User: The target is a protein-tyrosine-phosphatase from unclassified Elusimicrobiota.

Target sequence: MKKILFLCTGNTCRSVLAHYYASGLAADGKLPLKFASAGLEARKDISQPEIVAALLAKEGVKNFNHVPVPMTGKLVKSSDLILAMTSRQKDALIARYPRAAKKTRVLAEYAGFGNGDIADPYGRDDFFYFEVFKLIKSAVNAALEKLKKK

Starting binder: MKKELEAALDALEPYFKYLKKNSKGDLEDVYDSMIVFIQVLRIKAEKGKYKNVAKKIDFKELEKIEEKYKDKSSEELYKAFVEYLEKVVNQ

Predicted starting complex, target first:
């Protein structure tokens, strides 16, 4: 079973949205994939904004409860593929854990959308979170199709 | 959550679902984002963020917002709806 880890900075929004959306798709399609998420600067005492739970609930992810997970070398080792939201996050991960280099990609690039970073919605209104989640859903859909062929 | 606030949110949801169903493109996205916003209000209400009883929803005011902002950007229309709904549910 292939283990896919979504990475952002805080593990409070972008990587959480990708993680739980992908998990729902994989469960529905009975795909042999497991998902996790972590943050380069995650803090366990920080909760997600309400908009994150609302977006996931609309996709059928009920009773959502997530504690931010700090990124570690153990998580790098246990993951088969790491999908960062931005190229800066990918580069920072590799600088911290050089062994991540062969298994880390930028989500939008892996999905075939070109050199697209997924913007940080922090400090923006909920409409921007909604727009960012549209991009995440499209990228995750394409990534799962790519993973199904392998 | 107070029963009056819950009833107001329950009335708003089908209104925006109807508008979404009858819209395409950017406008569909605005109405879809309003359905999400209603869920944000439910979550905040469950956490005790609103203390006042919600006022009666005036759907004629919502229709005026639709017409007034229909040719504006998606963000402007969204903000206009949010501004009205925030007034209804609490300051």
């Amino acid at each position: 079973m292939k283990k896919i880890l979504f990475l952002c900075t805080g593990n409070t929004c972008r990587s959480v949205l990708a993680h739980y959306y992908a998990s729902g798709l994989a469960a529905d399609g009975k795909l042999p994939l497991k998902f996790a998420s972590a943050g380069l600067e995650a803090r366990k005492d920080i909760s997600q904004p309400e908009i994150v739970a609302a977006l996931l609930a609309k996709e059928g992810v009920k009773n959502f409860n997530h504690v931010p997970v700090p990124m570690t070398g153990k998580l790098v080792k246990s993951s088969d593929l790491i999908l960062a939201m931005t190229s800066r996050q990918k580069d920072a991960l590799i600088a911290r854990y050089p062994r991540a280099a062969k298994k880390t990609r930028v989500l939008a690039e892996y999905a075939g959308f070109g050199n697209g970073d997924i913007a940080d919605p922090y400090g923006r209104d909920d409409f921007f979170y909604f727009e960012v989640f549209k991009l995440i859903k499209s990228a995750v859909n394409a990534a799962l199709e790519k993973l199904k062929k392998k | 959550m107070k029963k009056e606030l819950e009833a107001a949110l329950d009335a708003l949801e089908p209104y925006f679902k109807y508008l979404k169903k009858n819209s395409k493109g950017d406008l569909e996205d605005v109405y879809d984002s309003m359905i999400v916003f209603i869920q944000v209000l439910r979550i905040k209400a469950e956490k005790g963020k609103y203390k006042n009883v919600a006022k009666k929803i005036d759907f004629k005011e919502l229709e005026k917002i639709e017409e007034k902002y229909k040719d504006k950007s998606s963000e402007e229309l969204y903000k206009a709806f949010v501004e009205y709904l925030e007034k209804v549910v609490n300051q």

Expert: Every structure and every effect on binding described here is computed, not measured.

User: The first variant combines F37Y and K49L. The binder's Phe37, in helix 2, only grazes target Asp126, and its loop residue Lys49 grazes target Glu50. True or false: the pair changes predicted binding very little compared with the starting sequence.

Expert: False; predicted binding deteriorates. The variant cannot be placed on the target with confidence, so there are no new contacts to interpret, and neither mutation can be blamed alone.

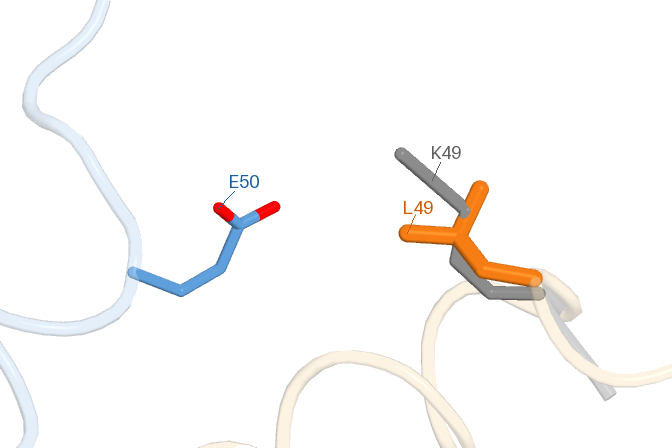
K49L beside target Glu50, with the old side chain in gray, the new one in orange and the target's residues in blue. These views use one predicted model apiece and draw its polar contacts as dashes; only those that persist from model to model count as bonds in the text.

User: Gln39, in binder helix 2, rests against target Ala54. Is the Q39Y variant predicted to bind more tightly or more loosely than the starting sequence?

Expert: Far more tightly in the model, and it becomes the parent sequence for the next mutations. Tyr39 keeps target Ala54 and also reaches Ala57 and Lys58. Nearby, binder Ile35 gains contact with target Lys58, while binder Val40 trades target Glu50 for Ala54. The ring probably suits the nonpolar surface formed by the alanine methyl groups and the lysine's hydrocarbon stem.

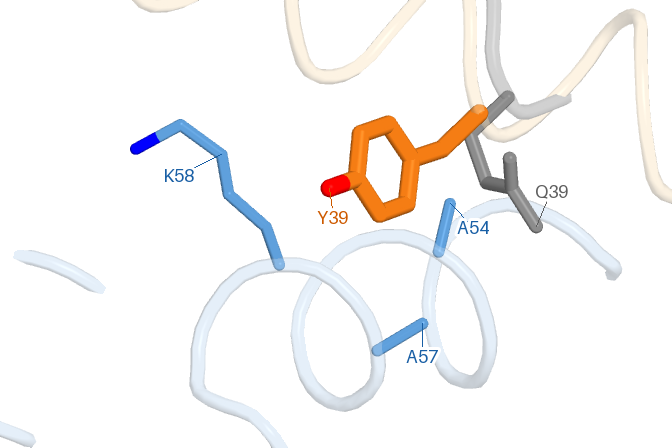
Q39Y with target Ala54, Ala57 and Lys58.

User: Ile43, a turn further along that binder helix, lies against target Glu50, Ala53 and Ala54. Does I43L make the modelled association less stable?

Expert: Yes, it is predicted to be much less stable, so Ile43 stays. No reliable bound arrangement emerges. Leucine has the same size but branches further from the backbone, which suggests that shape matters here.

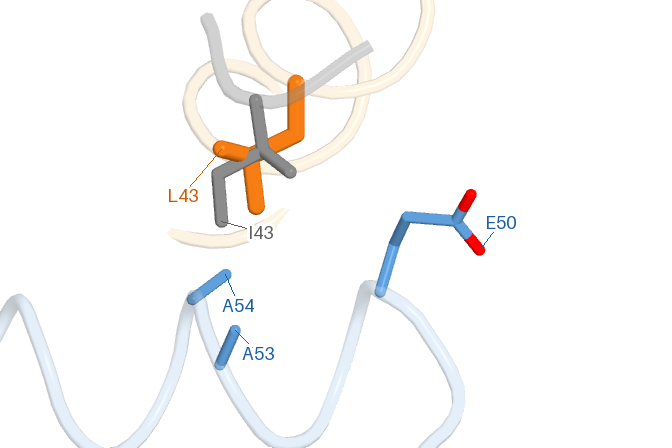
I43L with target Glu50, Ala53 and Ala54.

User: In the parent sequence, loop residue Lys49 now forms a salt bridge with target Glu50. True or false: K49H has little effect on computed binding.

Expert: False; computed binding weakens, and Lys49 is kept. His49 hardly reaches Glu50. Being shorter and mostly uncharged, histidine probably cannot replace the lysine's attraction to the carboxylate.

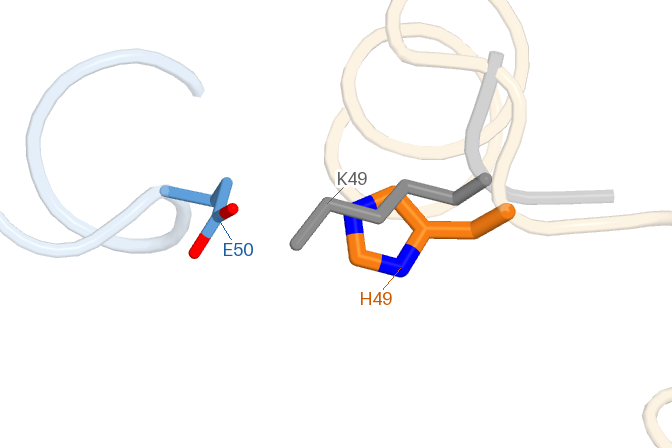
K49H beside target Glu50.

User: Tyr78, in binder helix 4, sits against target Phe127. Should Y78N bind more tightly or more loosely than the parent sequence?

Expert: More tightly, by prediction, and Y78N is carried forward alongside Q39Y. Asn78 still sits against Phe127, so the contacts do not explain the gain. An aromatic partner for that ring is apparently unnecessary at this position.

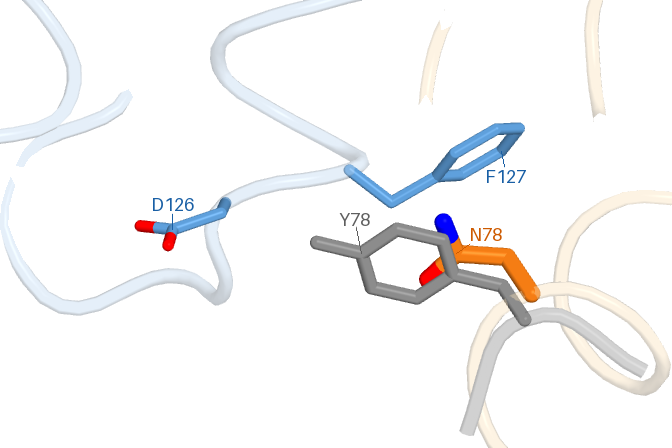
Y78N with target Asp126 and Phe127.

User: Asp32, in binder helix 2, makes a salt bridge with target Lys58 and touches Phe130. Does D32N destabilize the predicted complex?

Expert: Yes, greatly, and the mutation is dropped. Asn32 still touches Phe130, but its link to Lys58 is now a neutral hydrogen bond. Since the two side chains are similar in shape, the lost charge is the likely cause. Binder Lys20 no longer lies close to the like-charged target Lys58, but any relief fails to compensate.

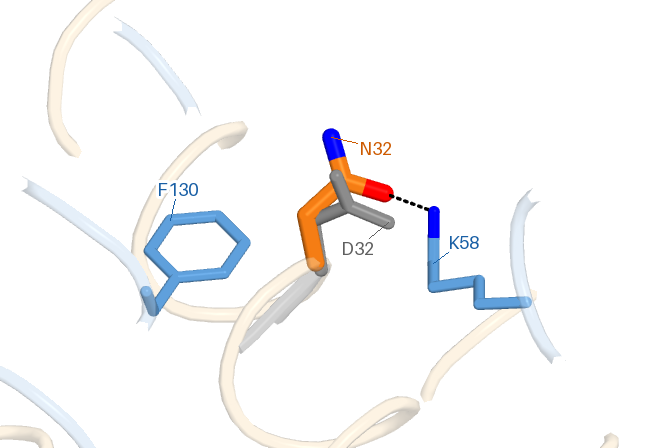
D32N with target Lys58 and Phe130.

User: I43L comes up again, now with Asn78 in the parent sequence. Binder Ile43 still contacts target Glu50, Ala53 and Ala54. True or false: predicted binding hardly changes in this background.

Expert: False; predicted binding falls sharply, and Ile43 remains. Leu43 touches only Glu50, leaving both alanines. Binder Ile35 and Tyr39 also lose target Lys58, and binder Val40 loses target Ala54. Isoleucine's branching seems to help seat this whole stretch of helix.

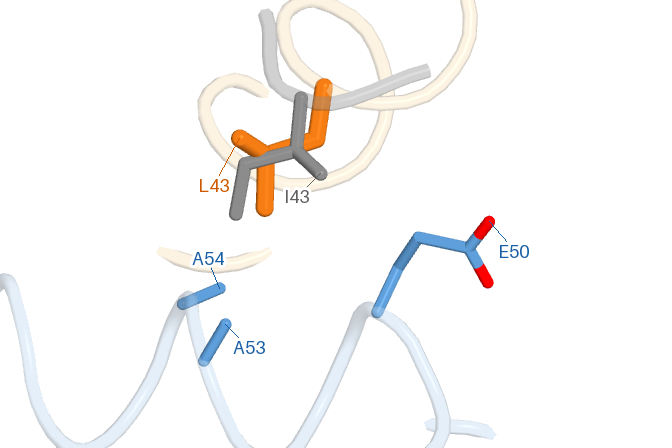
I43L in the Asn78 background, with target Glu50, Ala53 and Ala54.

User: The next variant pairs K44R with A54S. Lys44, in binder helix 2, leans on target Glu50, while the binder's own Ala54 is in a loop with no lasting target contact. Is binding expected to be tighter or looser?

Expert: Neither; it is predicted to bind about as well, and the parent sequence stands. Arg44 forms a salt bridge with Glu50, and binder Ser54 finds no steady partner. The new ion pair may only just repay the cost of displacing water from its charges.

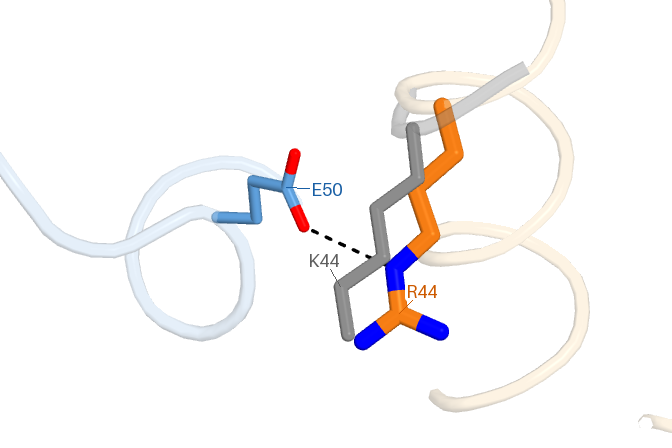
K44R beside target Glu50.

User: Now K44R comes with D71N. Binder Lys44 touches target Glu50 as before, and binder Asp71, in a loop, has no steady contact with the target. Does this pair make the association less stable?

Expert: No, computed stability is about the same, and neither mutation is kept. Arg44 again bridges to Glu50, Asn71 makes no lasting contact, and binder Asp29 settles against target Lys134. Both pairings suggest that this extra salt bridge adds little.

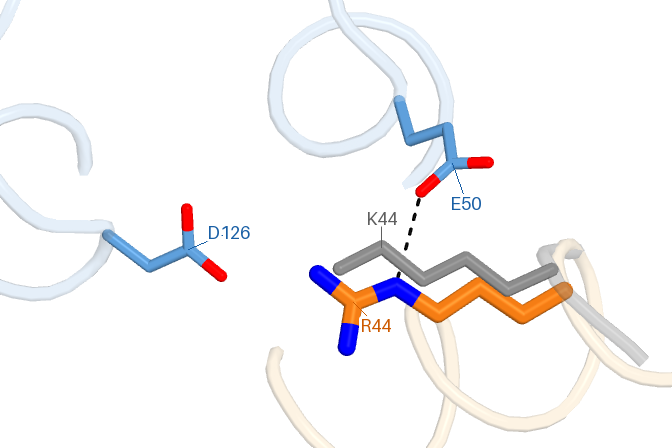
K44R with target Glu50 and Asp126.

User: Ile35, in binder helix 2, lies along target Lys58. True or false: I35D leaves modelled binding nearly unchanged.

Expert: False; modelled binding is far weaker, so Ile35 stays. Asp35 does form a salt bridge with Lys58, and binder Asp29 gains packing against target Lys134. However, binder Tyr39, Val40 and Glu75 lose their respective contacts with target Lys58, Ala54 and Phe127. Lys58 already has a charge partner in binder Asp32, and probably benefits more from nonpolar cover at position 35.

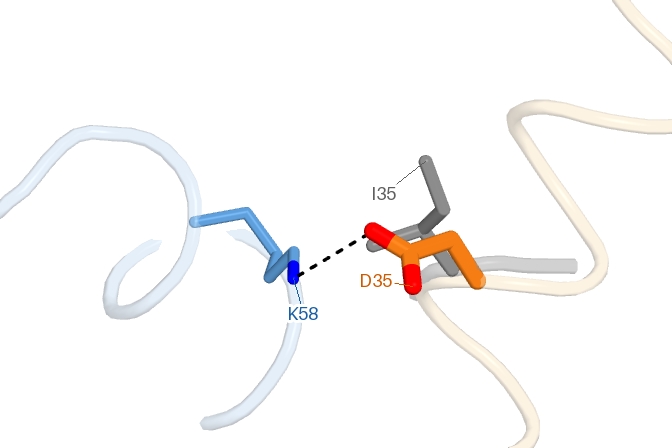
I35D beside target Lys58.

User: Binder Tyr39 covers target Ala54, Ala57 and Lys58, and binder Lys44 touches target Glu50. With Y39W and K44Y together, is predicted binding tighter or looser?

Expert: Much looser in the prediction, and both are discarded. The binder's placement is too uncertain to read contacts from. Two bulkier rings may crowd the interface, but their effects cannot be separated.

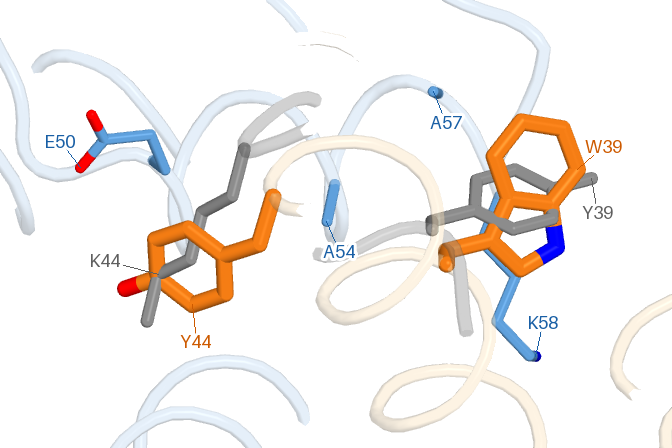
Y39W and K44Y with target Glu50, Ala54, Ala57 and Lys58.

User: Another variant combines Y39I with V53P. Tyr39 has those same contacts, and binder Val53 is a loop residue with no consistent target partner. Does the association become less stable?

Expert: No, it is predicted to become more stable, and both mutations join Y78N in the parent sequence. Ile39 holds target Ala54 and Lys58 but not Ala57, while Pro53 makes no steady contact. Isoleucine may fit more snugly, or proline may stiffen the loop; neither can be credited alone.

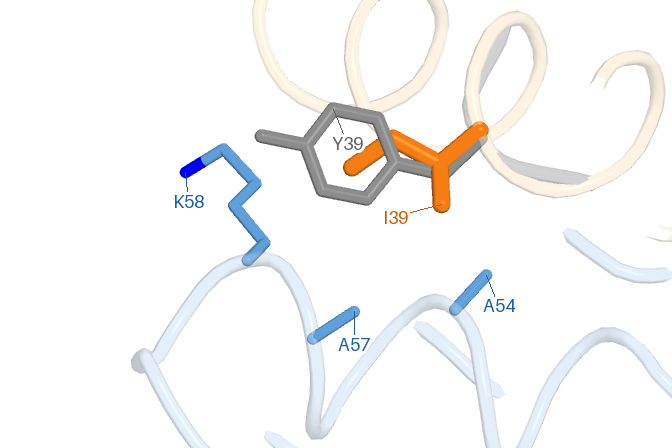
Y39I with target Ala54, Ala57 and Lys58.

User: In binder helix 2, Asp29 forms a salt bridge with target Lys134, and Ser33 nestles against target Phe127 and Phe130. True or false: D29A with S33W makes little difference to predicted binding.

Expert: False; predicted binding deteriorates badly, and the parent sequence is unchanged. Ala29 loses the salt bridge and merely brushes Phe130. Trp33 touches both phenylalanines plus target Ile51 and Asp126, but binder Val36, Val40 and Ser74 lose target Ala54, Glu50 and Phe127, respectively. The cause could be the missing charge, a large ring wedging the surfaces apart, or both.

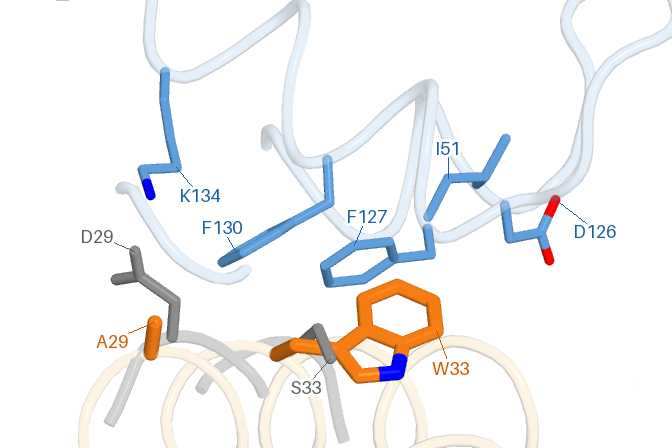
S33W and D29A with target Ile51, Asp126, Phe127, Phe130 and Lys134.

User: Binder Asp32 still pairs with target Lys58 and touches Phe130. Is D32E expected to bind more tightly or more loosely?

Expert: Neither; computed binding is about equal, and Asp32 is retained. Glu32 preserves both interactions, and binder Lys49 gains a salt bridge with target Glu50. Set beside D32N, this suggests that negative charge matters more than length at position 32.

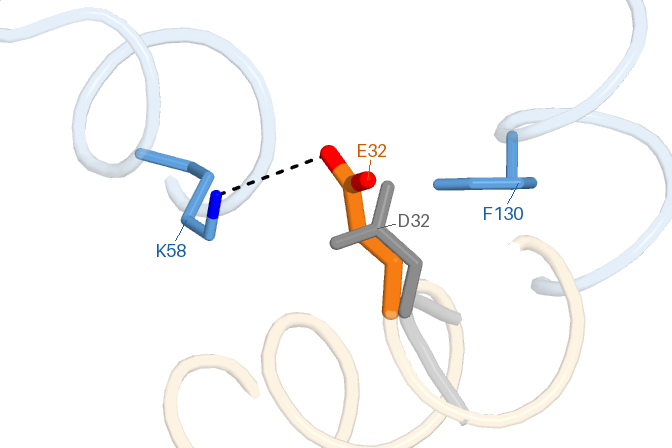
D32E with target Lys58 and Phe130.

User: Binder Phe37 makes only glancing contact with target Asp126. Does F37W make the modelled complex less stable?

Expert: Yes, predicted stability drops, so Phe37 stays. Trp37 has no lasting target contact. Although binder Lys49 gains a bridge to target Glu50, binder Val40 loses that residue and binder Val36 loses target Ala54. The larger ring may act indirectly, shifting how helix 2 sits.

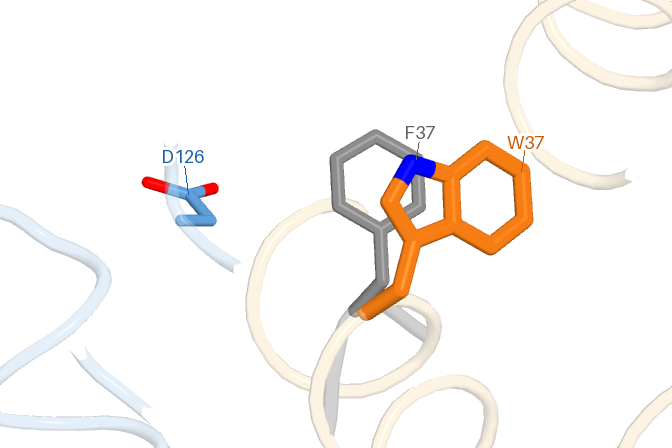
F37W beside target Asp126.

User: Binder Ile39 rests on target Ala54 and Lys58. True or false: I39V changes computed binding very little.

Expert: False; computed binding worsens, and Ile39 is kept. Val39, one carbon smaller, retains Ala54 but loses Lys58. Reaching that lysine probably matters, since tyrosine and isoleucine both do so, whereas valine and the original glutamine do not.

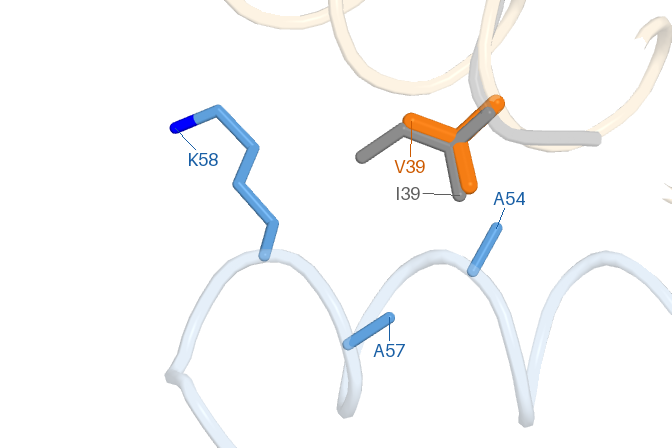
I39V with target Ala54, Ala57 and Lys58.

User: Val40, in binder helix 2, fits against target Glu50, Ile51 and Ala54. Does V40S tighten or loosen predicted binding?

Expert: It loosens predicted binding, so Val40 remains. Ser40 only skims those residues and target Asp126. A small polar side chain likely leaves this partly hydrophobic site underfilled.

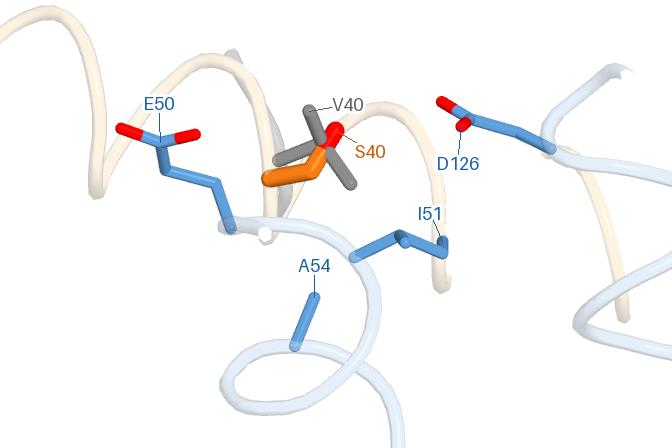
V40S with target Glu50, Ile51, Ala54 and Asp126.

User: Lys47, near the end of binder helix 2, forms a salt bridge with target Glu50. Does K47R make the association less stable?

Expert: No, predicted stability is about the same, and the parent sequence keeps Lys47. Arg47 preserves the bridge and also lies against Glu50, which binder Lys49 now pairs with too. Either positive side chain seems adequate here.

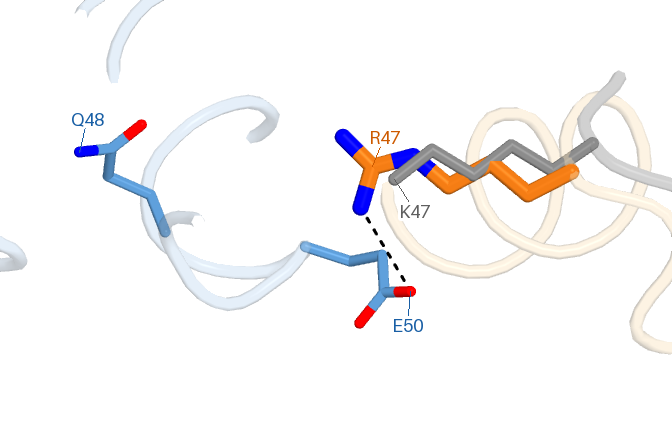
K47R with target Gln48 and Glu50.

User: Which sequence comes out best overall?

Expert: The one carrying Q39I, V53P and Y78N relative to the start. It is predicted to bind far better than the starting binder, and its interface is modelled with confidence.

Final binder: MKKELEAALDALEPYFKYLKKNSKGDLEDVYDSMIVFIIVLRIKAEKGKYKNPAKKIDFKELEKIEEKYKDKSSEELNKAFVEYLEKVVNQ

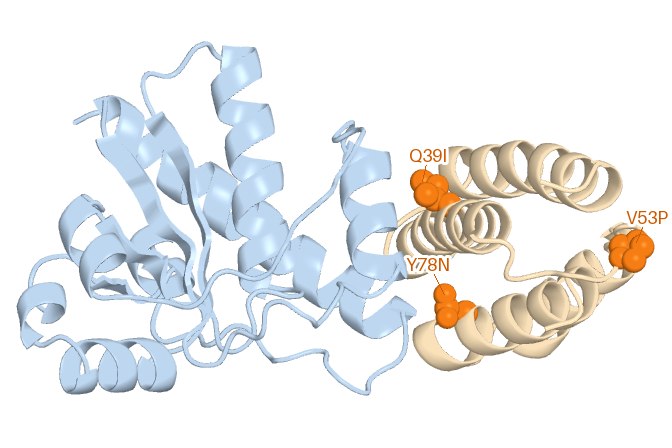
The whole final complex, with the target in pale blue, the binder in pale orange and the side chains that differ from the start as orange spheres.

User: What does this target want from a binder?

Expert: The predictions favor a helix that lays closely fitting nonpolar side chains along the target's helical stretch from Glu50 to Lys58. Binder Ile35, Val36, Ile39, Val40 and Ile43 form that strip, though Val36 is never varied. Position 39 does best with a side chain that covers both target Ala54 and Lys58, position 40 prefers valine to serine, and position 43 strongly prefers isoleucine to leucine.

Around the strip, they favor a negative charge at binder position 32 for target Lys58, and accept either lysine or arginine at 47 for target Glu50. Binder Asp29 pairs with target Lys134 and the small Ser33 fits against target Phe127 and Phe130, although their separate contributions are unknown. Binder helix 4 also meets Phe127, with asparagine preferred over tyrosine at 78.

The predictions argue against neutralizing binder position 32, placing aspartate at 35, shrinking Ile39 or Val40, or replacing Lys49 with histidine. Every variant that introduces tryptophan, at 33, 37 or 39, also fares worse, though only F37W is tested alone. Extra salt bridges bring no clear predicted gain, and do not make up for lost nonpolar packing.